# Fitting a minibinder to embryonal stem cell-specific gene 1 protein

This site on embryonal stem cell-specific gene 1 protein mixes two kinds of chemistry. Leucines and methionines line a helix, offering a surface that can be buried away from water. Around them lie acidic and basic side chains, which are costly to bury without a polar partner. A binder has to accommodate both with one folded surface.

Target sequence: MGGLPERKNIPPWVTVPDDLKEPEVFQVQTRLVEPIFGRHGSRISYFEQVSRVMLELRVLESSNLTEVLVYGSYLFKMRCKWILQSMIERYRLRQERGMLRLEEAMNSLELDPEMESD

Starting minibinder, 84 residues: NLENRRPDKRLIVRAARRLVDGYVAAPTPTRAGMRAEYEELARELNSEERVVLEAALEAILAFGSRIEARETLEFFERRFLGNQ

The two are predicted to dock like this:
């Protein structure tokens, strides 16, 4: 998961102290962080800008989970959370389908009568 | 001639390793770049081997992470070489 950047500055669109309280928090499988947020978190600032939130990602050291914290006004952080969770779910399904297709291809190779092994 | 020989699992694993290595090493792997590497590797494979390698390519691209790409290669090695 190559180091995620640490946030140095609060984005200009997160302007009031209350926006930094009570972030929306959810967890994602760490394996999905790179495809969603980019290598080294390169897409994080894009998501922050278009959603007008601040994002913080914390890899949970002893697990395969990453905690996502979304700061901002109530409407913006709830919408951002929903969008991210939807993207994550669609990506997870894409990965499962890809693995299934790979297993089917491998199984088809082993079932071919001219591919005897053993 | 190539189409008449039995599929060679070692060739598939070797090619899959090359795909994964290219994916991991690239700062910003692209679908086009990975497809080009696949086409180069596929030239020495028969059609049955190419189907499997292409499925591996698409799985690597679907995962979108270096960790999952390496795990895909380990899965290939266990499945194909561990059964010999």
């Amino acid at each position: 998961m190559g180091g995620l950047p640490e946030r140095k500055n609060i984005p200009p669109w997160v302007t009031v102290p209350d926006d930094l309280k009570e972030p929306e928090v959810f967890q994602v499988q760490t394996r999905l962080v790179e495809p969603i947020f980019g290598r080294h978190g390169s897409r994080i600032s894009y998501f922050e800008q278009v959603s007008r939130v601040m994002l913080e990602l914390r890899v949970l050291e002893s697990s395969n989970l990453t905690e996502v914290l979304v700061y901002g006004s109530y409407l913006f952080k709830m919408r951002c959370k929903w969008i991210l969770q939807s993207m994550i779910e669609r990506y997870r399904l894409r990965q499962e389908r890809g693995m299934l297709r790979l297993e089917e291809a491998m199984n088809s190779l082993e079932l071919d009568p001219e591919m005897e092994s053993d | 001639n190539l189409e008449n020989r039995r599929p060679d699992k070692r060739l598939i694993v070797r090619a899959a390793r090359r795909l994964v290595d290219g994916y991991v090493a690239a700062p910003t792997p692209t679908r086009a770049g990975m497809r080009a590497e696949y086409e180069e590797l596929a030239r020495e494979l028969n059609s049955e081997e190419r189907v499997v390698l292409e499925a591996a390519l698409e799985a690597i691209l679907a995962f979108g992470s270096r960790i999952e790409a390496r795990e895909t290669l380990e899965f290939f090695e266990r499945r194909f070489l561990g059964n010999q």

All structures and binding outcomes here are computed predictions, not laboratory measurements. Each round makes substitutions in the parent, meaning the best binder so far, and compares the variant with it.

## Round 1: Tyr23Asp/Pro29Thr

Binder Tyr23, in helix 1, makes a backbone hydrogen bond with target Arg39, and loop residue Pro29 rests against the same arginine. With aspartate and threonine in their places, predicted binding is reduced. The variant has no reliable pose, so the cause is uncertain. Removing an aromatic ring and a rigid proline may unsettle the segment facing Arg39.

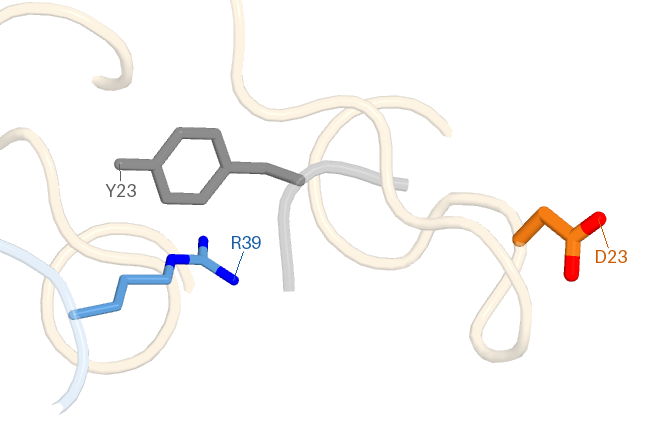
Tyr23Asp, overlaid on the parent's pose near target Arg39, with the old side chain gray, the new one orange and the target blue. These views use one predicted model apiece and draw its polar contacts as dashes; the text goes by what most predictions agree on, which may be fewer bonds.

## Round 2: Ala62Pro/Phe63Leu

Late in binder helix 3, Ala62 grazes target Tyr91, Arg94 and Gln95. Its neighbor Phe63 lies against target Gln95 and Met99, with a backbone hydrogen bond to the glutamine. The pair reduces predicted binding and leaves the docking uncertain. Proline, which lacks the amide hydrogen a helix uses, may distort this turn.

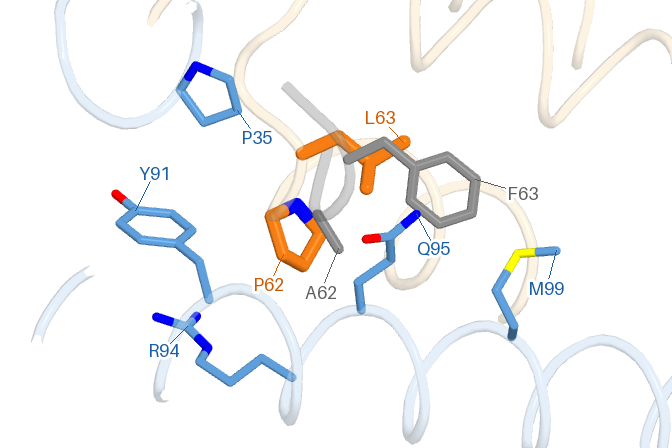
Ala62Pro/Phe63Leu among target Pro35, Tyr91, Arg94, Gln95 and Met99.

## Round 3: Glu68Asp/Phe76Tyr

On binder helix 4, Glu68 forms a salt bridge with target Arg31, while Phe76 covers target Leu102 and Met106. Predicted binding is reduced, and no dependable complex emerges. Burying a tyrosine hydroxyl among nonpolar groups could be costly, although the shorter acid may also contribute.

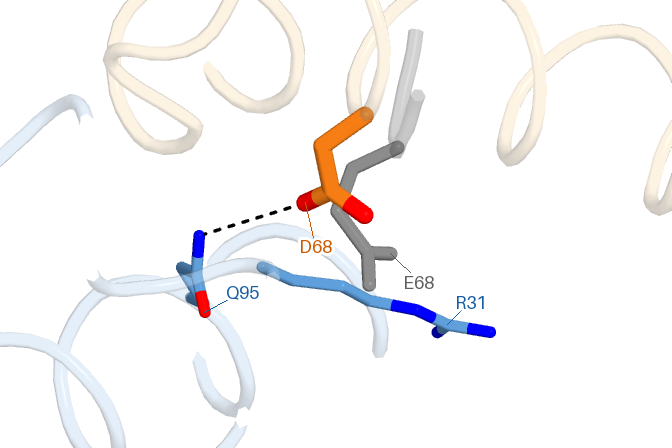
Glu68Asp beside target Arg31 and Gln95.

## Round 4: Ala26Leu/Phe80Thr

Binder loop residue Ala26 has a backbone hydrogen bond to target Arg39, and Phe80, in helix 4, sits on target Met106 and Leu109. These substitutions reduce predicted binding. The new contacts cannot be assigned with confidence, but a small, polar threonine probably covers the nonpolar patch less well than a ring.

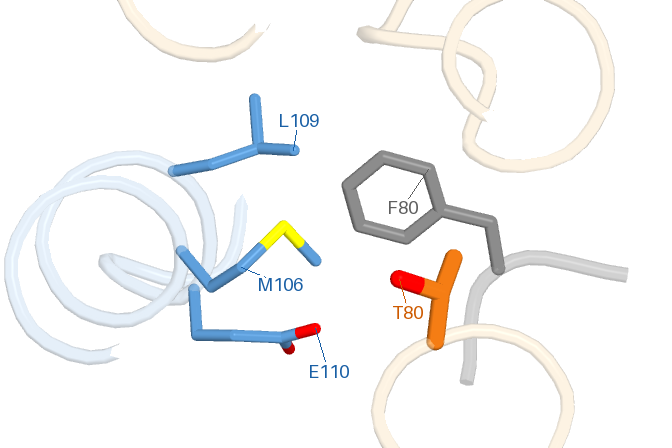
Phe80Thr with target Met106, Leu109 and Glu110.

## Round 5: Lys9Glu/Ala56Gln

Lys9, in binder helix 1, brushes target Glu110, and Ala56, in helix 3, only just reaches target Leu102. The result is reduced predicted binding, without a trustworthy pose. The charge reversal could set one acid against another, and glutamine may be too large for the alanine's space.

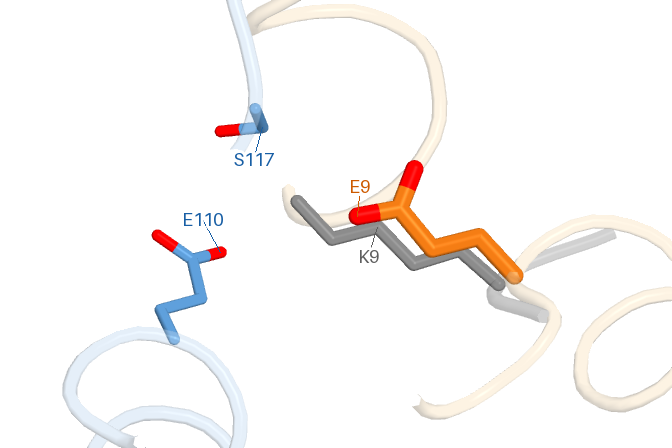
Lys9Glu, superimposed on the parent's pose, near target Glu110 and Ser117.

## Round 6: Ile67Glu/Glu68Ala

This pair moves an acid one position along binder helix 4. Ile67 has no persistent target contact, whereas Glu68 pairs with target Arg31. Predicted binding is reduced, so the starting design remains the parent. With no secure pose to inspect, one possibility is that position 67 tolerates a polar side chain poorly.

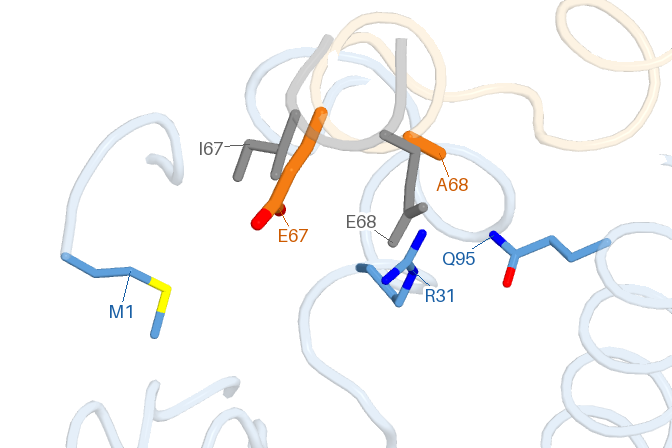
Ile67Glu/Glu68Ala near target Met1, Arg31 and Gln95.

## Round 7: Phe63Ser/Phe76Met

Two binder rings are replaced: Phe63, which lies on target Gln95 and Met99, and Phe76, which lies on target Leu102 and Met106. Predicted binding is greatly improved, and this variant becomes the parent.

Ser63 gives up the ring's packing but keeps the backbone hydrogen bond to Gln95, while Met76 still covers Leu102 and Met106. Elsewhere, binder Thr72 now meets target Met99, and binder Lys9 and Phe80 reach target Glu110. A small serine and a flexible methionine may let the surfaces settle closer, though neither substitution can be credited alone.

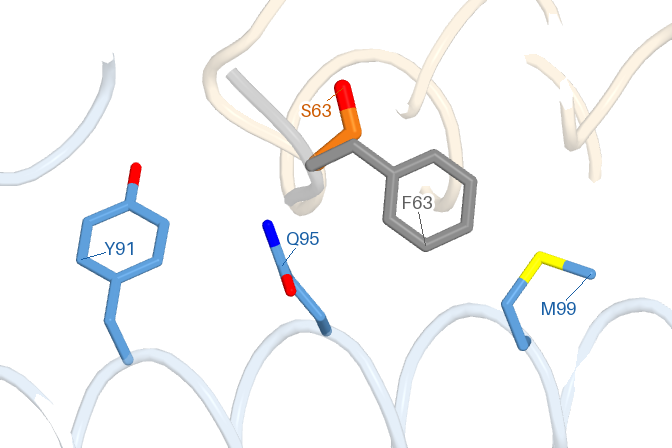
Phe63Ser beside target Tyr91, Gln95 and Met99.

## Round 8: Val52Thr/Phe75Gln

Val52, in binder helix 3, fits against target Ala105 and Leu109. Phe75, in helix 4, spans target Met99, Glu103 and Met106. Making both polar reduces predicted binding sharply, and no convincing pose remains. Threonine has nearly the shape of valine, but its hydroxyl, like glutamine's amide, needs a hydrogen-bond partner. This largely nonpolar surface probably offers too few.

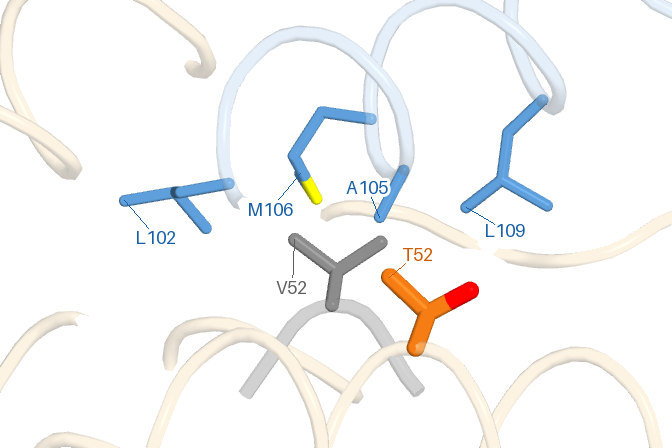
Val52Thr with target Leu102, Ala105, Met106 and Leu109.

## Round 9: Ser63Gln/Arg79Leu

Binder Ser63 holds its backbone hydrogen bond to target Gln95. Arg79, in helix 4, forms salt bridges with target Glu103 and Glu110, hydrogen-bonds to Asn107 and leans on Met106. Predicted binding is reduced in the variant.

Gln63 retains the backbone bond, but Leu79 keeps only the Met106 contact, and binder Lys9 and Phe80 lose their packing against Glu110. Leucine can imitate arginine's nonpolar stem but not its charged tip, which likely accounts for the loss.

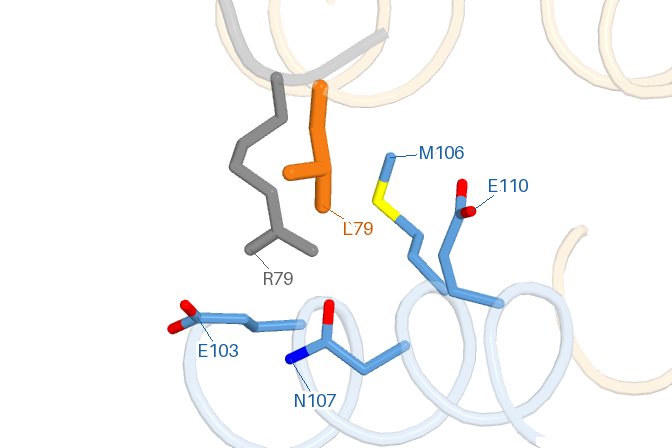
Arg79Leu among target Glu103, Met106, Asn107 and Glu110.

## Round 10: Ile67Trp/Phe80His

At opposite ends of binder helix 4, Ile67 lacks a stable target partner, while Phe80 touches target Met106, Leu109 and Glu110. Together the substitutions reduce predicted binding.

Trp67 reaches target Arg31, but binder Glu71 loses its salt bridge to that residue. His80 makes no lasting contact, although binder Phe75 gains one with target Leu102. The smaller, more polar histidine ring seems a poor cover for this patch.

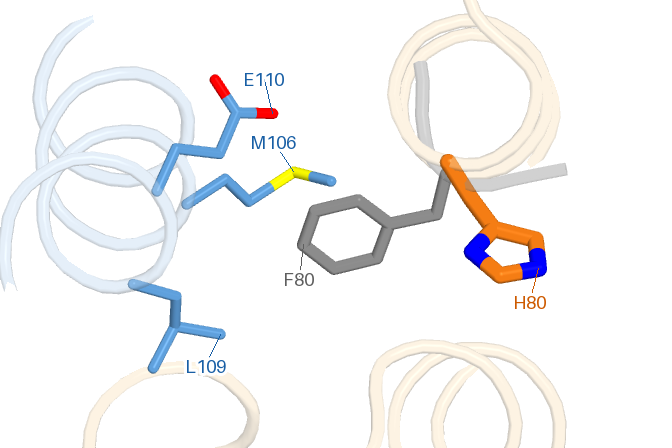
Phe80His near target Met106, Leu109 and Glu110.

## Round 11: Gly64Arg/Arg66Lys

Binder loop residue Gly64 skims target Glu34, Pro35 and Tyr91. Arg66, opening helix 4, has a salt bridge and a backbone hydrogen bond with Glu34 and lies against target Arg39. The outcome is reduced predicted binding.

Arg64 meets Tyr91 but brings positive charge near target Arg43 and Arg94. Lys66 stays beside Arg39 and loses the Glu34 bonds, and binder Ser65 leaves Glu34 too. Repulsion and lost pairing may both matter: conserving a charge does not guarantee conserving its contacts.

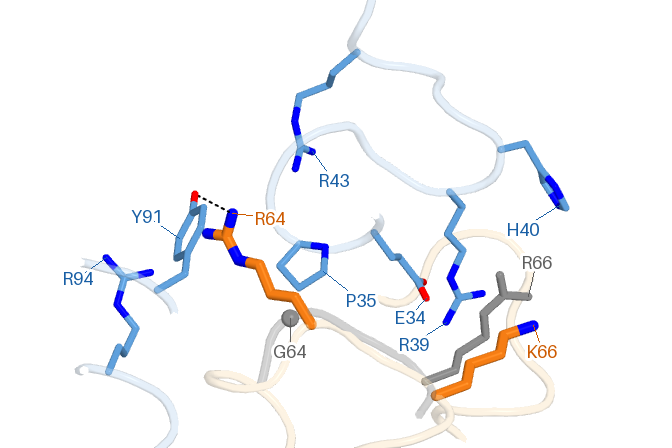
Gly64Arg/Arg66Lys with target Glu34, Arg39, Arg43, Tyr91 and Arg94.

## Round 12: Gly64Leu/Glu68Asp

Binder Gly64 has only glancing contacts, while Glu68 rests on target Arg31 and Gln95 and pairs with the arginine's charge. Predicted binding is reduced.

Leu64 nestles against target Leu32, Pro35, Tyr91 and Gln95, and Asp68 keeps just the salt bridge. However, binder Ser63 loses its bond to Gln95, and Ser65 its contact with target Glu34. Glycine may permit a loop shape that is worth more than the added packing.

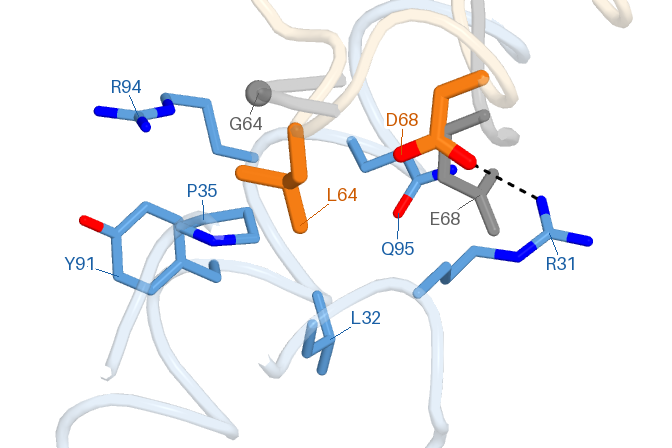
Gly64Leu/Glu68Asp among target Arg31, Leu32, Pro35, Tyr91 and Gln95.

## Round 13: Pro29Val/Ala62Val

In the parent, Pro29 touches target Arg39 and Ala62 touches target Arg94. With valine at both positions, predicted binding is essentially unchanged, and the parent is kept.

Both valines make only faint contact. Binder Ser63 gains packing with target Gln95, and binder Ser65 and Ile67 engage target Arg31, while Ser65 and Glu68 lose some packing. The gains and losses plausibly cancel.

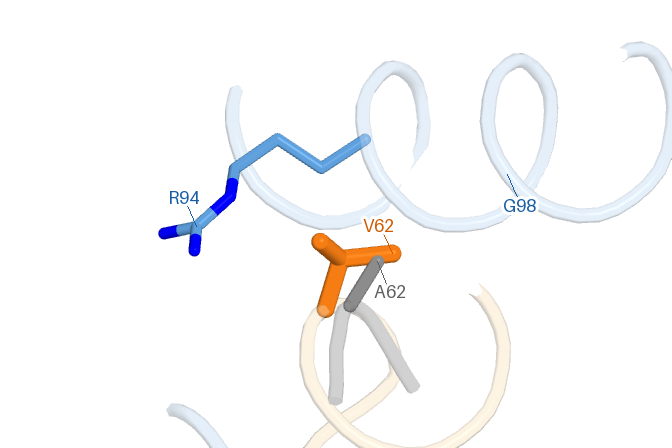
Ala62Val beside target Arg94 and Gly98.

## Round 14: Glu48Lys/Glu68Gly

Glu48, in binder helix 3, sits near another negative charge, target Asp112. Binder Glu68 contacts target Arg31 and Gln95. Replacing the two acids improves predicted binding, and both substitutions pass into the new parent.

Lys48 forms salt bridges with target Asp112 and Glu114, and binder Pro7 and Lys9 now reach target Met115. Gly68 has no consistent contact, but binder Ser65 gains a hydrogen bond to the Arg31 backbone. Turning repulsion into attraction is a likely benefit, though glycine's share cannot be separated. The Glu68 salt bridge is evidently dispensable in this combination.

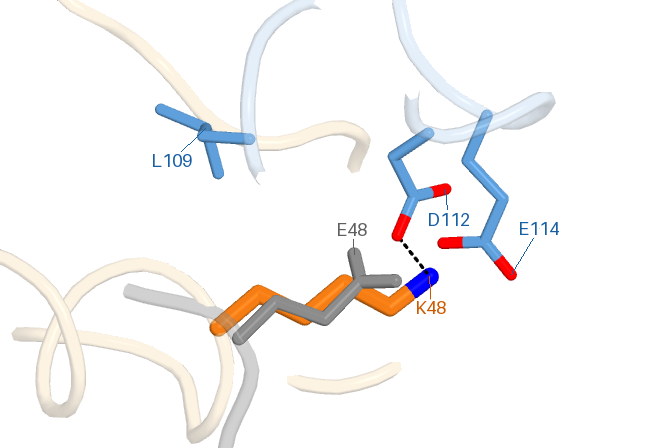
Glu48Lys with target Leu109, Asp112 and Glu114.

## Round 15: Arg6Ala/Phe80Tyr

Binder loop residue Arg6 lightly touches target Glu114, and Phe80 covers target Met106, Leu109 and Glu110. Predicted binding stays about the same, so neither substitution is adopted.

Ala6 remains peripheral. Tyr80 preserves the ring's contacts and adds a hydrogen bond to the Met106 backbone, while binder Ser63 loses its bond to target Gln95. Keeping a large aromatic ring probably explains the tolerance.

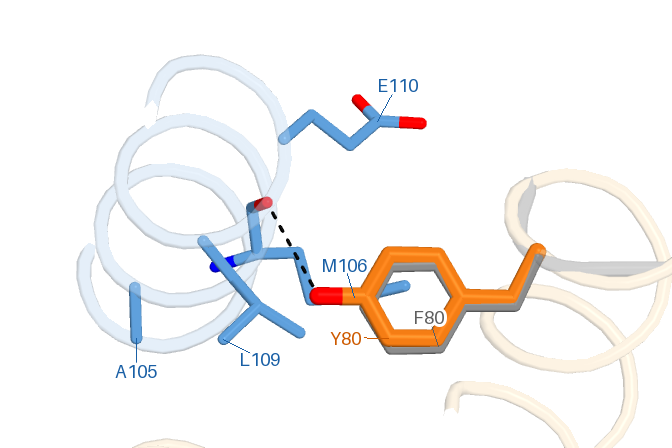
Phe80Tyr among target Ala105, Met106, Leu109 and Glu110.

## Round 16: Ala26Ile/Ile67Val

Binder Ala26 makes its backbone hydrogen bond to target Arg39, and in this parent Ile67 lies against target Thr30 and Arg31. This pair reduces predicted binding. Ile26 keeps the bond, but Val67 no longer holds its contacts. Valine may be just too short, although extra bulk in the loop could also carry a cost.

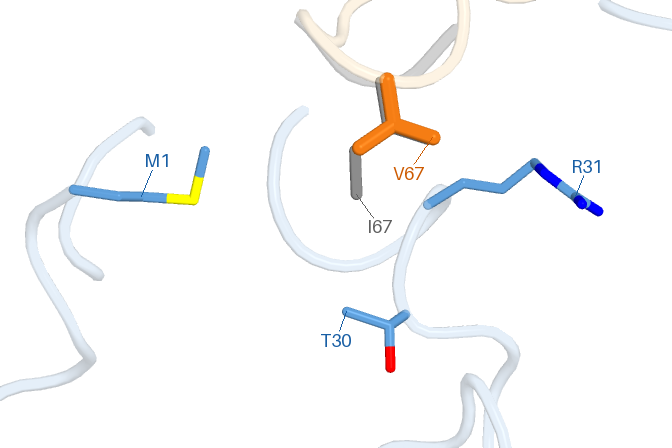
Ile67Val near target Met1, Thr30 and Arg31.

## Round 17: Ala62Glu/Ile67Gln

Binder Ala62 abuts target Arg94, and Ile67 meets target Thr30 and Arg31. Predicted binding is reduced when both become polar. Glu62 forms no salt bridge despite the nearby arginine, Gln67 finds no steady partner, and binder Ser65 loses its bond to the Arg31 backbone. The variant appears to surrender packing without gaining polar bonds in return.

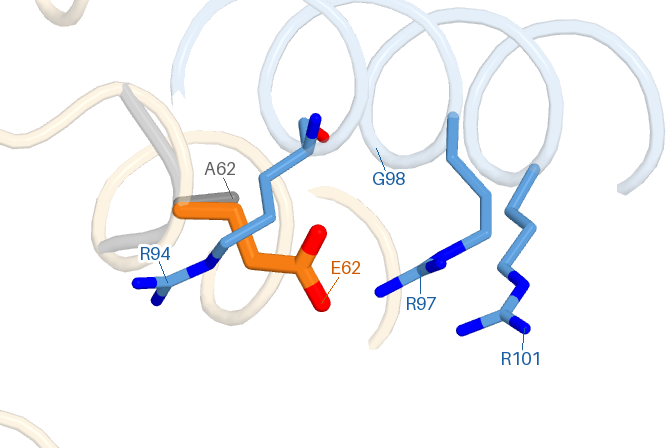
Ala62Glu with target Arg94, Arg97, Gly98 and Arg101.

## Round 18: Ala56Phe/Arg66Pro

Binder Ala56 scarcely reaches target Leu102, while Arg66 bonds to target Glu34 and lies along Arg39. The variant shows reduced predicted binding.

Phe56 does press against Leu102, but Pro66 loses the Glu34 bonds. Binder Tyr23 and Pro29 also release Arg39, and Ile67 leaves target Arg31. Proline has neither a charge nor an amide hydrogen, which may loosen this whole region.

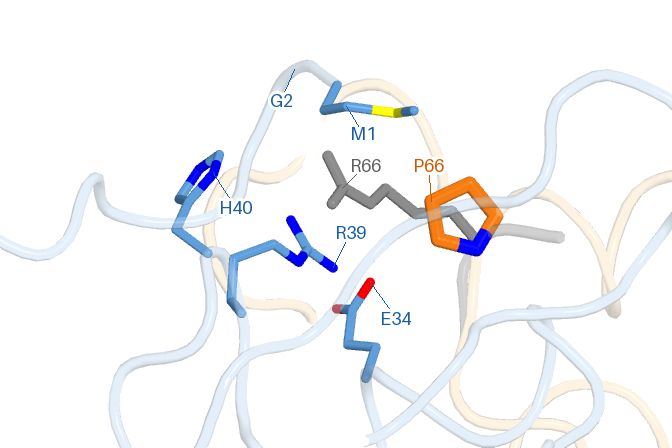
Arg66Pro near target Glu34, Arg39 and His40.

## Round 19: Arg66Ala/Arg79Pro

Both binder arginines pair with target acids: Arg66 with Glu34, and Arg79 with Glu103 and Glu110. Without them, predicted binding is reduced. Ala66 merely grazes Glu34, Pro79 has no sustained contact, and binder Pro7 and Lys9 lose target Met115, with Lys9 also losing its packing on Glu110. The missing salt bridges are a likely cause, perhaps compounded by proline disturbing helix 4.

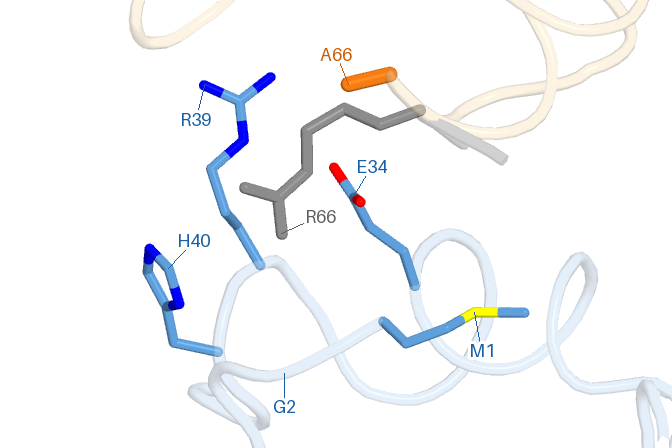
Arg66Ala beside target Glu34, Arg39 and His40.

## The design with Glu48Lys/Phe63Ser/Glu68Gly/Phe76Met

The best design of the series is the round 14 variant, which also carries the round 7 pair. Its predicted binding is greatly improved over the start, and its interface is modelled with confidence.

Final sequence: NLENRRPDKRLIVRAARRLVDGYVAAPTPTRAGMRAEYEELARELNSKERVVLEAALEAILASGSRIGARETLEFMERRFLGNQ

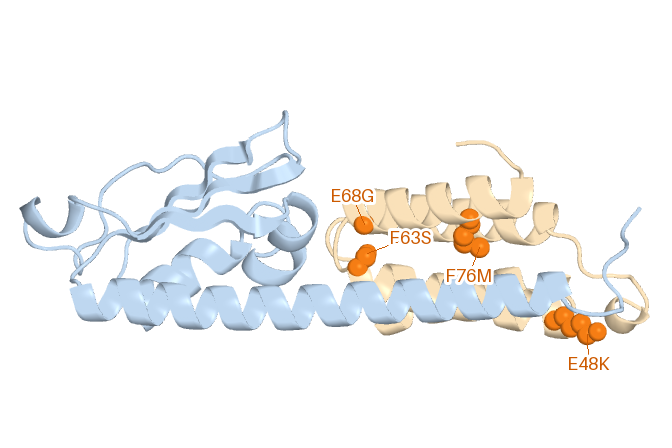
The final complex, with the target pale blue, the binder pale orange and the side chains that differ from the start as orange spheres.

## What this target wants from a binder

The predictions favor a nonpolar center over target Met99, Leu102, Ala105, Met106 and Leu109. Binder Val52, Phe75 and Met76 supply much of it, helped by Ala55, Ala59 and Thr72, with phenylalanine or tyrosine at position 80. Fit seems to count for more than bulk, since serine at 63 with methionine at 76 outperforms two phenylalanines.

Around that center, they favor positive side chains facing the target's acids: binder Arg66 at Glu34, Arg79 at Glu103 and Glu110, Lys9 at Glu110, and Lys48 at Asp112 and Glu114. The binder also does best with glycine at 64 and with isoleucine at 67 against target Thr30 and Arg31, while its residues 23 and 26 hold target Arg39 through backbone hydrogen bonds. Position 68 need not be acidic.

Because the substitutions come in pairs, lessons about single positions remain inferences. With that caution, the predictions argue against polar replacements in the nonpolar center, prolines in the contacting helices, large side chains at binder position 64, and giving up Arg66 or Arg79.